The target is an AraC/XylS-type helix-turn-helix domain protein from Gammaproteobacteria. The site is a largely nonpolar helical surface beside a proline-rich loop.

Target sequence: MAVIDSWPRPLAPESPVAPTLDIRRYHGEHPHHQHDFTQLVLPISGRMEIDVEGHGARLDAGTAALVVPGARHAQVAEAGSRFLVLDCPPGDWQEQVLDSLAQRIYIPISPATRRLIEFAELVDARTLGNSAGQLAPLLLSSLACSPLSAPSGIQALLAQLQANPAAAWTNDAMARLAGMSLSQLHLRFRALFDQTPQAWLADVRLHKARQWLTDSRLPIAEIALRCGFSDQAALTRAMHRLCGVTPAAYRKSLGKKPGTFRQ

Starting 83-residue minibinder: MSEEKEELKKDKKELEELMKRFQKRWFEFFGVPTEDTRRDVREIKELADKILKKNGGDLIFIRALKEYFEEMEEMMDENAKRR

Modelled complex:
Amino acid sequence: MAVIDSWPRPLAPESPVAPTLDIRRYHGEHPHHQHDFTQLVLPISGRMEIDVEGHGARLDAGTAALVVPGARHAQVAEAGSRFLVLDCPPGDWQEQVLDSLAQRIYIPISPATRRLIEFAELVDARTLGNSAGQLAPLLLSSLACSPLSAPSGIQALLAQLQANPAAAWTNDAMARLAGMSLSQLHLRFRALFDQTPQAWLADVRLHKARQWLTDSRLPIAEIALRCGFSDQAALTRAMHRLCGVTPAAYRKSLGKKPGTFRQ
Amino acid sequence: MSEEKEELKKDKKELEELMKRFQKRWFEFFGVPTEDTRRDVREIKELADKILKKNGGDLIFIRALKEYFEEMEEMMDENAKRR
Repeated sequence: MAVIDSWPRPLAPESPVAPTLDIRRYHGEHPHHQHDFTQLVLPISGRMEIDVEGHGARLDAGTAALVVPGARHAQVAEAGSRFLVLDCPPGDWQEQVLDSLAQRIYIPISPATRRLIEFAELVDARTLGNSAGQLAPLLLSSLACSPLSAPSGIQALLAQLQANPAAAWTNDAMARLAGMSLSQLHLRFRALFDQTPQAWLADVRLHKARQWLTDSRLPIAEIALRCGFSDQAALTRAMHRLCGVTPAAYRKSLGKKPGTFRQ
Repeated sequence: MSEEKEELKKDKKELEELMKRFQKRWFEFFGVPTEDTRRDVREIKELADKILKKNGGDLIFIRALKEYFEEMEEMMDENAKRR
């Protein structure tokens, strides 16, 4: 080619004066770039590997990415992937909500938020553009505040501790799941339960151990491991502390008596 | 005809104001459902449904809003019913 046709004509992305919404198709590699406005990337279909300031993630149907002004980002997308993209005007437009969201790079997408994404998919570009003024604030508030990701996140953590008590729960892992600092986590557990997070988890594990002691003939050492205690001695110490008896004594007392429990 | 168009405009403006009220209260309480936000969701749904029934249906954004707030109400109810 005699002409330099491969000379790229990158449109320098200009800060929008109002929120803009459009659907973009992605395929292949997109090298690192940056712009001076906030951008929100919401999956419609397909997959994208994205890196924002060195923090990589896979965007699929459940996760949005937030790119703050000046953040370098790059992506590699599966062919035919489609994403809803919101470009936010700079300044004080939705400032409180955007500041709240800026604490996270990757944000869960709720079922309600998905309804908005589905609307964007159903309409043509003109209708989507005409709706952006009303739709963008709703998208942002829906991402920032959800009943499933309440500000404390404590309810999600409690559900996981009850469902998977045997997992290796460090205080740091609990804090990350709850979306709070370690000191906030301890403060919340003290306020709600008058206990540390680890003490609360130990109570959950102990209740499961008592069920196994009642309902099975498994060896006590095996019950300890199934409930997430490091060994039988750990279960024994926990049970003695909370119930005043050993696991063996507890099991034995169930076999002695009429009318204690479970006839 | 022109009266129907004026009523639609008025209803759309009312819907916009209800949504602003909901969003303000929703953000203020960090997505924790309250009696006020539950009522806001119900009122938005009812007004959206009224608009859709009266106007016969090329109001895809308002239908999307109704569907959004239906899902939001289900999420609020599920959150309330978790043990």

All structures and outcomes here are computed, not measured. Initially, the binder's third helix runs from target Phe119 past Arg115 to Pro147, while its first helix reaches target Val97 and Cys145. Each variant builds on the current lead, and its replacements are kept only if it does better.

Which direction does binding move with Phe22Trp?

Prediction: Nowhere; it stays flat. The phenylalanine has no steady contact, whereas tryptophan reaches from the first helix to target Leu138 and Ser141. Added contact need not bring an advantage.

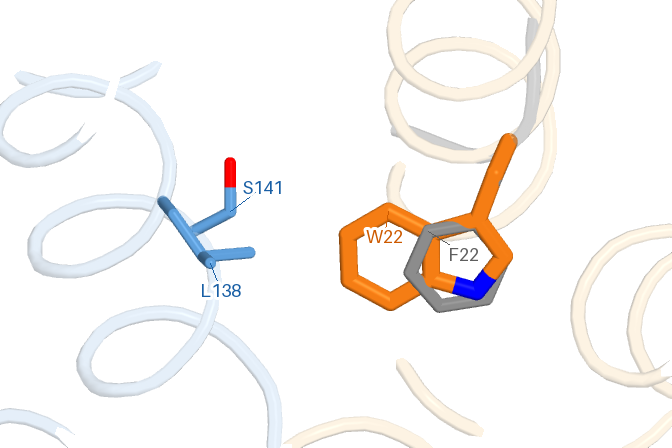
Phe22Trp beside target Leu138 and Ser141, with the old side chain overlaid in gray, the new in orange and target residues in blue. Throughout, dashed lines are the polar contacts of just the one model drawn; only those that persist from model to model count as bonds in the text.

Does the Glu16Asp variant outperform the current lead?

Prediction: No, they perform alike. The shorter first-helix acid turns a glancing contact with target Gln134 into a hydrogen bond, without evident benefit.

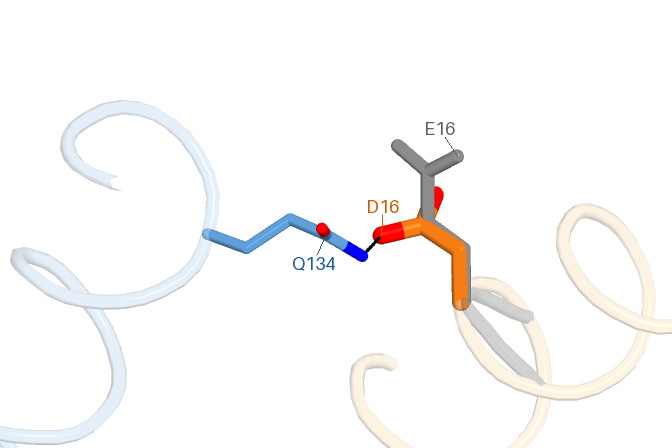
Glu16Asp beside target Gln134.

True or false: Glu16Asp/Glu71His/Arg83His would cost the binder some binding.

Prediction: True, much is lost. The variant cannot be placed reliably. Binder Arg83 has no steady contact in the lead and Glu16Asp alone is neutral, so suspicion falls on removing the salt bridge between third-helix Glu71 and target Arg115.

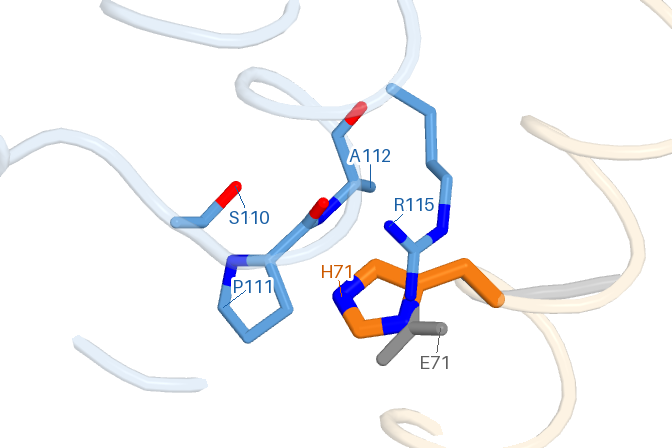
Glu71His laid onto the earlier pose, near target Pro111, Ala112 and Arg115.

Is the Asp58Gly variant worse at binding than the current lead?

Prediction: No, it's better, and becomes the lead. Neither loop residue steadily touches the target, but the binder shifts: its Trp26 gains a hydrogen bond to the target Ser141 backbone, and its Glu67 meets target Arg115. Glycine's flexibility may let the helices settle differently.

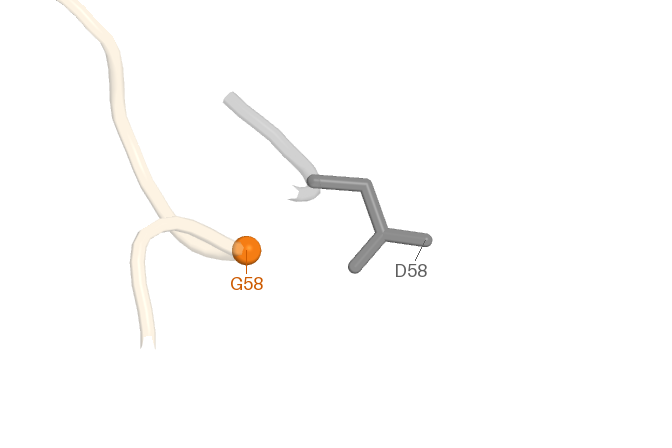
Asp58Gly, with no target residue close enough to draw.

Which way does binding move with Lys20Ser?

Prediction: It stays flat. Neither side chain at this first-helix position makes lasting contact with the target.

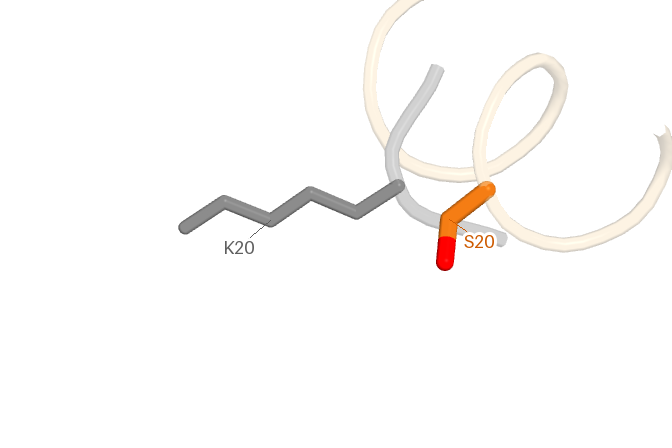
Lys20Ser, with no target residue nearby.

Does Gln23Asn/Phe27Met/Glu71Asp outperform the current lead?

Prediction: No, it underperforms by far. Binder Asn23 hydrogen-bonds to target Ser141, which binder Trp26 abandons, and the methionine keeps contact with target Val97. The shortened acid retains its salt bridge but loses target Pro111 and Ala112. No single replacement can be blamed.

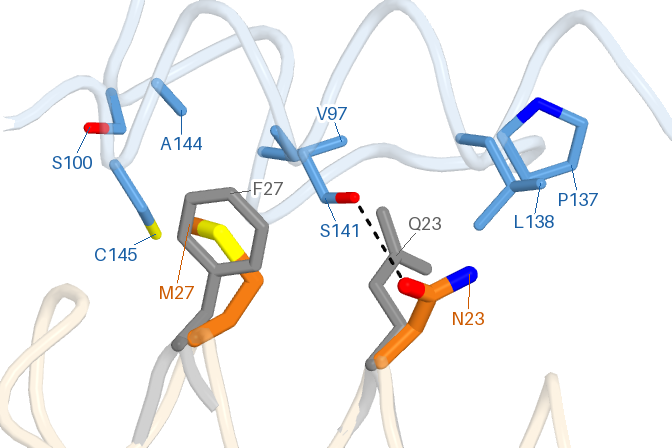
Phe27Met and Gln23Asn near target Val97, Pro137, Ser141 and Cys145.

True or false: Glu16Asn/Tyr68Phe/Asn79Gln would cost some binding.

Prediction: True, and the loss is large. Binder positions 16 and 79 only graze the target before and after. On the third helix, Phe68 keeps tyrosine's packing but lacks its hydrogen bonds to target Leu138 and Ser142, a plausible cause.

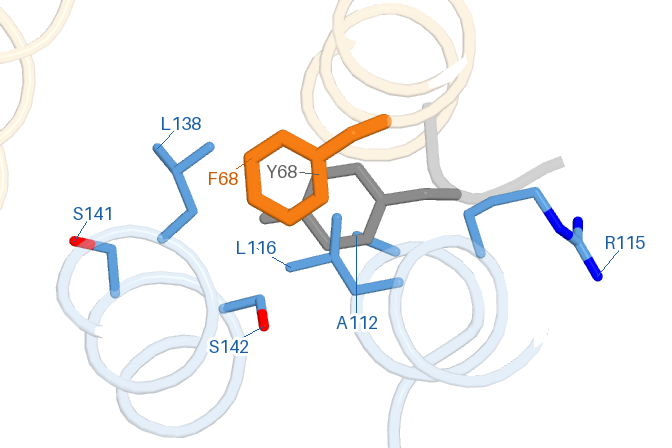
Tyr68Phe among target Ala112, Leu116, Leu138 and Ser142.

Is Lys5Glu/Ile60Lys/Asn79Gln worse at binding than the current lead?

Prediction: Yes, far worse. Binder position 5 stays out of contact, and the glutamine meets target Pro147. Third-helix position 60 trades target Phe119 and Leu122 for Val123 as the pose shifts; a charge probably suits this greasy patch poorly.

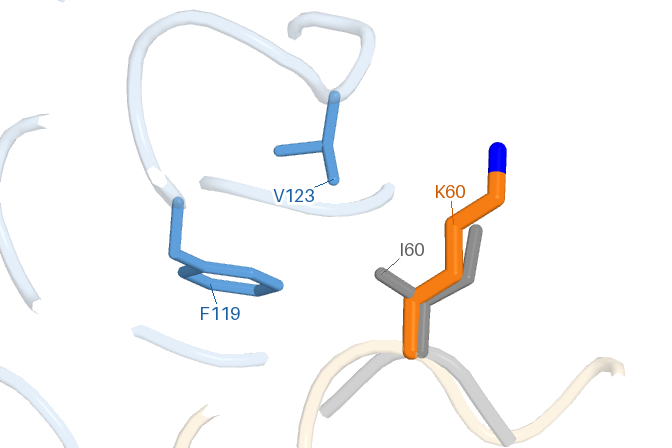
Ile60Lys beside target Phe119 and Val123.

Which direction does binding move with Phe27Leu/Leu65Arg/Glu67Tyr?

Prediction: Sharply downward. In the lead, binder Phe27 lies against target Val97, Leu140 and Ser141, binder Leu65 brushes target Leu138, and binder Glu67 rests on target Arg115. With no trustworthy pose for the variant, the cause remains open.

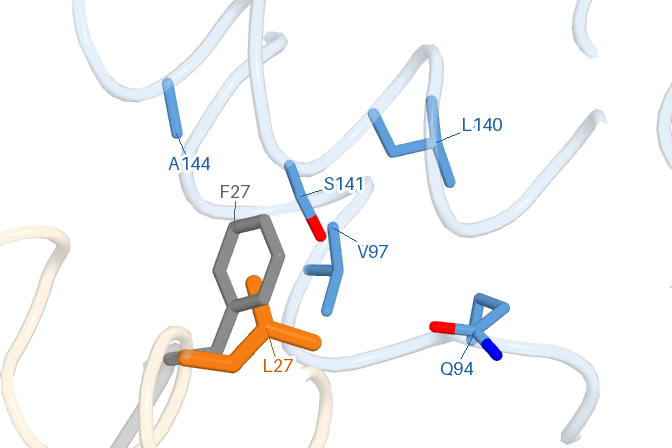
Phe27Leu laid onto the earlier pose, near target Val97, Leu140 and Ser141.

Does Gln23Tyr/Trp26Phe/Tyr68His outperform the current lead?

Prediction: Yes, it outperforms, and all three replacements carry forward. Binder position 23 moves from target Pro137 to Leu138, Ser141 and Ser142. Binder Phe26 gives up tryptophan's hydrogen bond and lies against target Cys145 and Pro147. Binder His68 keeps target Ala112 and Leu116 and hydrogen-bonds to the former's backbone. The new tyrosine seems to cover surface that the smaller histidine vacates.

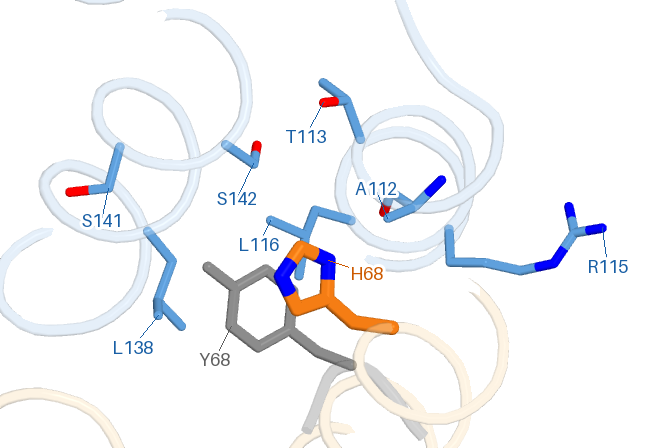
Tyr68His among target Ala112, Leu116, Leu138 and Ser142.

True or false: Val32Pro would cost the binder some binding.

Prediction: True, a great deal. This loop valine nestles against target Pro151 and Ala156, while the proline variant finds no dependable pose. Proline's constrained backbone may distort the loop.

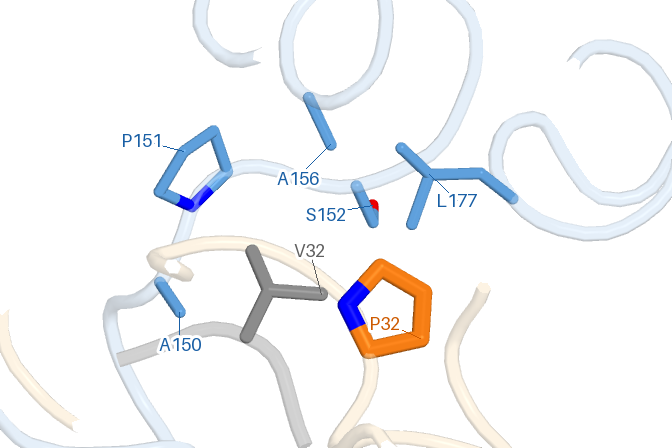
Val32Pro laid onto the earlier pose, near target Pro151 and Ala156.

Is Tyr23Asn worse at binding than the current lead?

Prediction: Yes, much worse. Asparagine touches target Pro137 in place of Leu138, Ser141 and Ser142, and the binder shifts. This lone replacement shows that tyrosine matters here, probably because a small amide cannot cover the same surface.

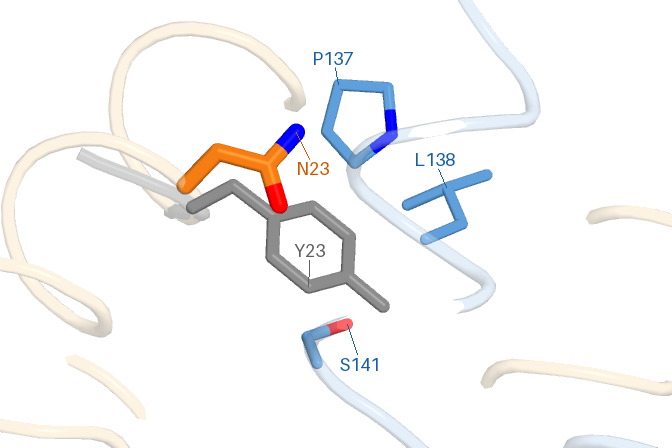
Tyr23Asn beside target Pro137, Leu138 and Ser141.

Which way does binding move with Phe29His?

Prediction: Downward. At the end of the first helix, phenylalanine leans on target Gln160. The more polar histidine holds no steady contact, and neighboring binder Phe30 and Val32 also lose contacts, suggesting that the ring steadies this region.

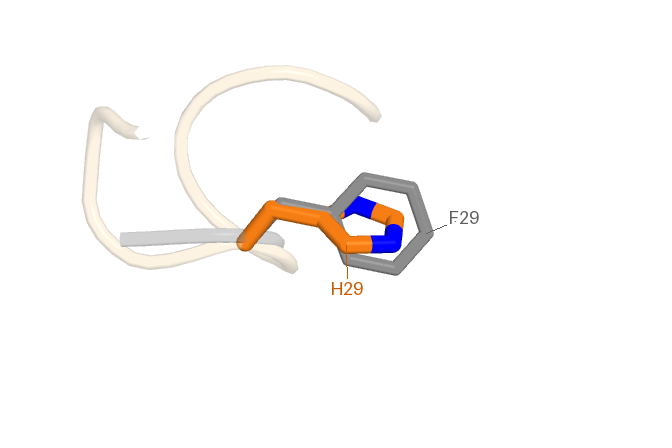
Phe29His, with no target residue close enough to show.

Does Glu7Lys/Phe27Met/Phe30Gly outperform the current lead?

Prediction: No, they perform alike. Binder position 7 stays off the interface. Methionine keeps target Cys145 and exchanges target Gln96, Ser100 and Ala144 for Val97, while the loop glycine loses target Ala163. Together these changes appear tolerable.

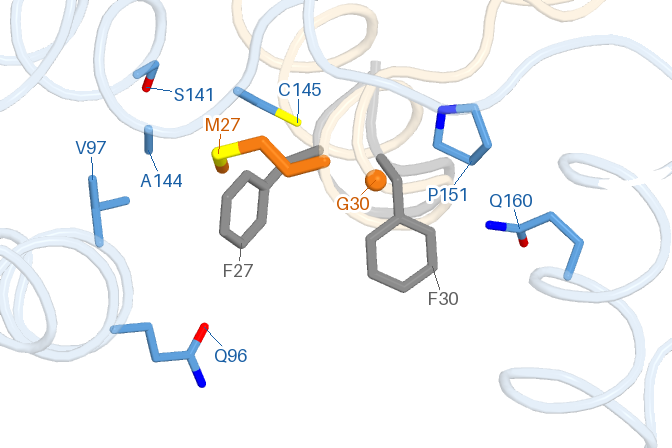
Phe27Met and Phe30Gly near target Val97, Cys145 and Gln160.

True or false: Met76Leu would cost some binding.

Prediction: True, and heavily. The third-helix methionine touches target Pro147; leucine has no steady partner, and the pose shifts. Both are hydrophobic, so reach or shape probably makes the difference.

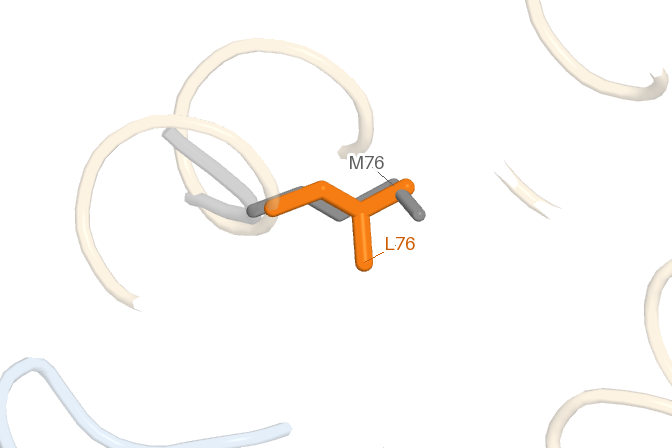
Met76Leu, with no target residue near enough to draw.

Is Glu28Ala/Phe61Leu/Glu71Asp worse at binding than the current lead?

Prediction: Yes, far worse. The binder docks differently, with its position 28 still marginal. Its Asp71 keeps glutamate's contacts, while its Leu61 retains target Phe119 but loses Gln134 and Leu135. The missing ring may matter, though its effect is not isolated.

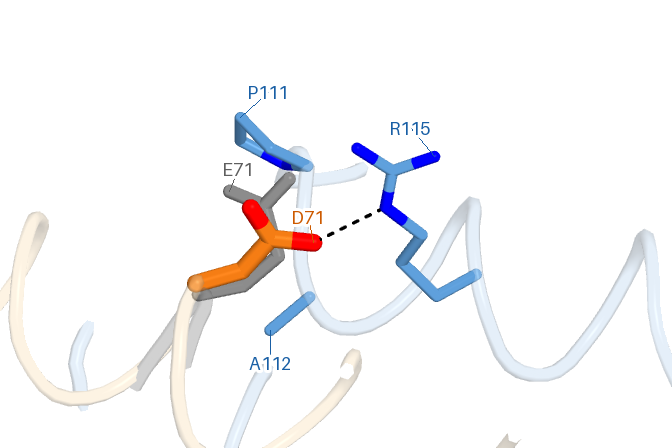
Glu71Asp beside target Pro111, Ala112 and Arg115.

Which direction does binding move with Met72Ile?

Prediction: Steeply downward. This methionine also rests on target Pro147, and the variant has no reliable placement. Isoleucine, branched next to the backbone, may fit the third helix or its packing poorly.

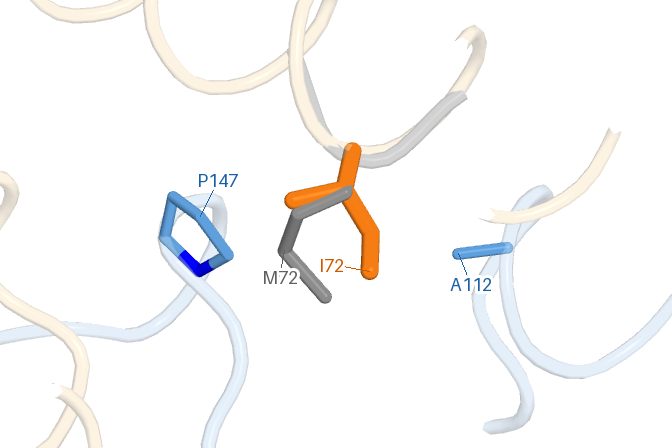
Met72Ile laid onto the earlier pose, near target Ala112 and Pro147.

The best design overall carries Gln23Tyr/Trp26Phe/Asp58Gly/Tyr68His. It is predicted to bind better than the start, with a confidently modelled interface.

Final sequence: MSEEKEELKKDKKELEELMKRFYKRFFEFFGVPTEDTRRDVREIKELADKILKKNGGGLIFIRALKEHFEEMEEMMDENAKRR

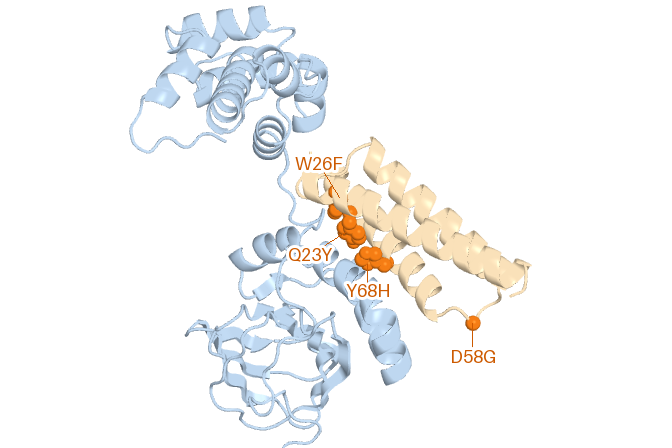
The final complex, with the target pale blue, the binder pale orange and side chains that differ from the start as orange spheres.

So what does this target want? On the binder's first helix and following loop, the predictions favor aromatic Tyr23 against target Leu138, Ser141 and Ser142, Phe29 against target Gln160, and compact Val32 against target Pro151. They also favor glycine at binder position 58, away from the interface, and flexible methionines at 72 and 76, which join binder Phe26 around target Pro147.

Less certainly, since the evidence comes from combined replacements, they favor hydrophobic Ile60 and Phe61 on target Phe119, a hydrogen-bonding ring at binder position 68, and Glu71 opposite target Arg115. They argue against shrinking binder Tyr23, putting histidine at 29 or proline at 32, and swapping either methionine for a branched side chain, however conservative that looks.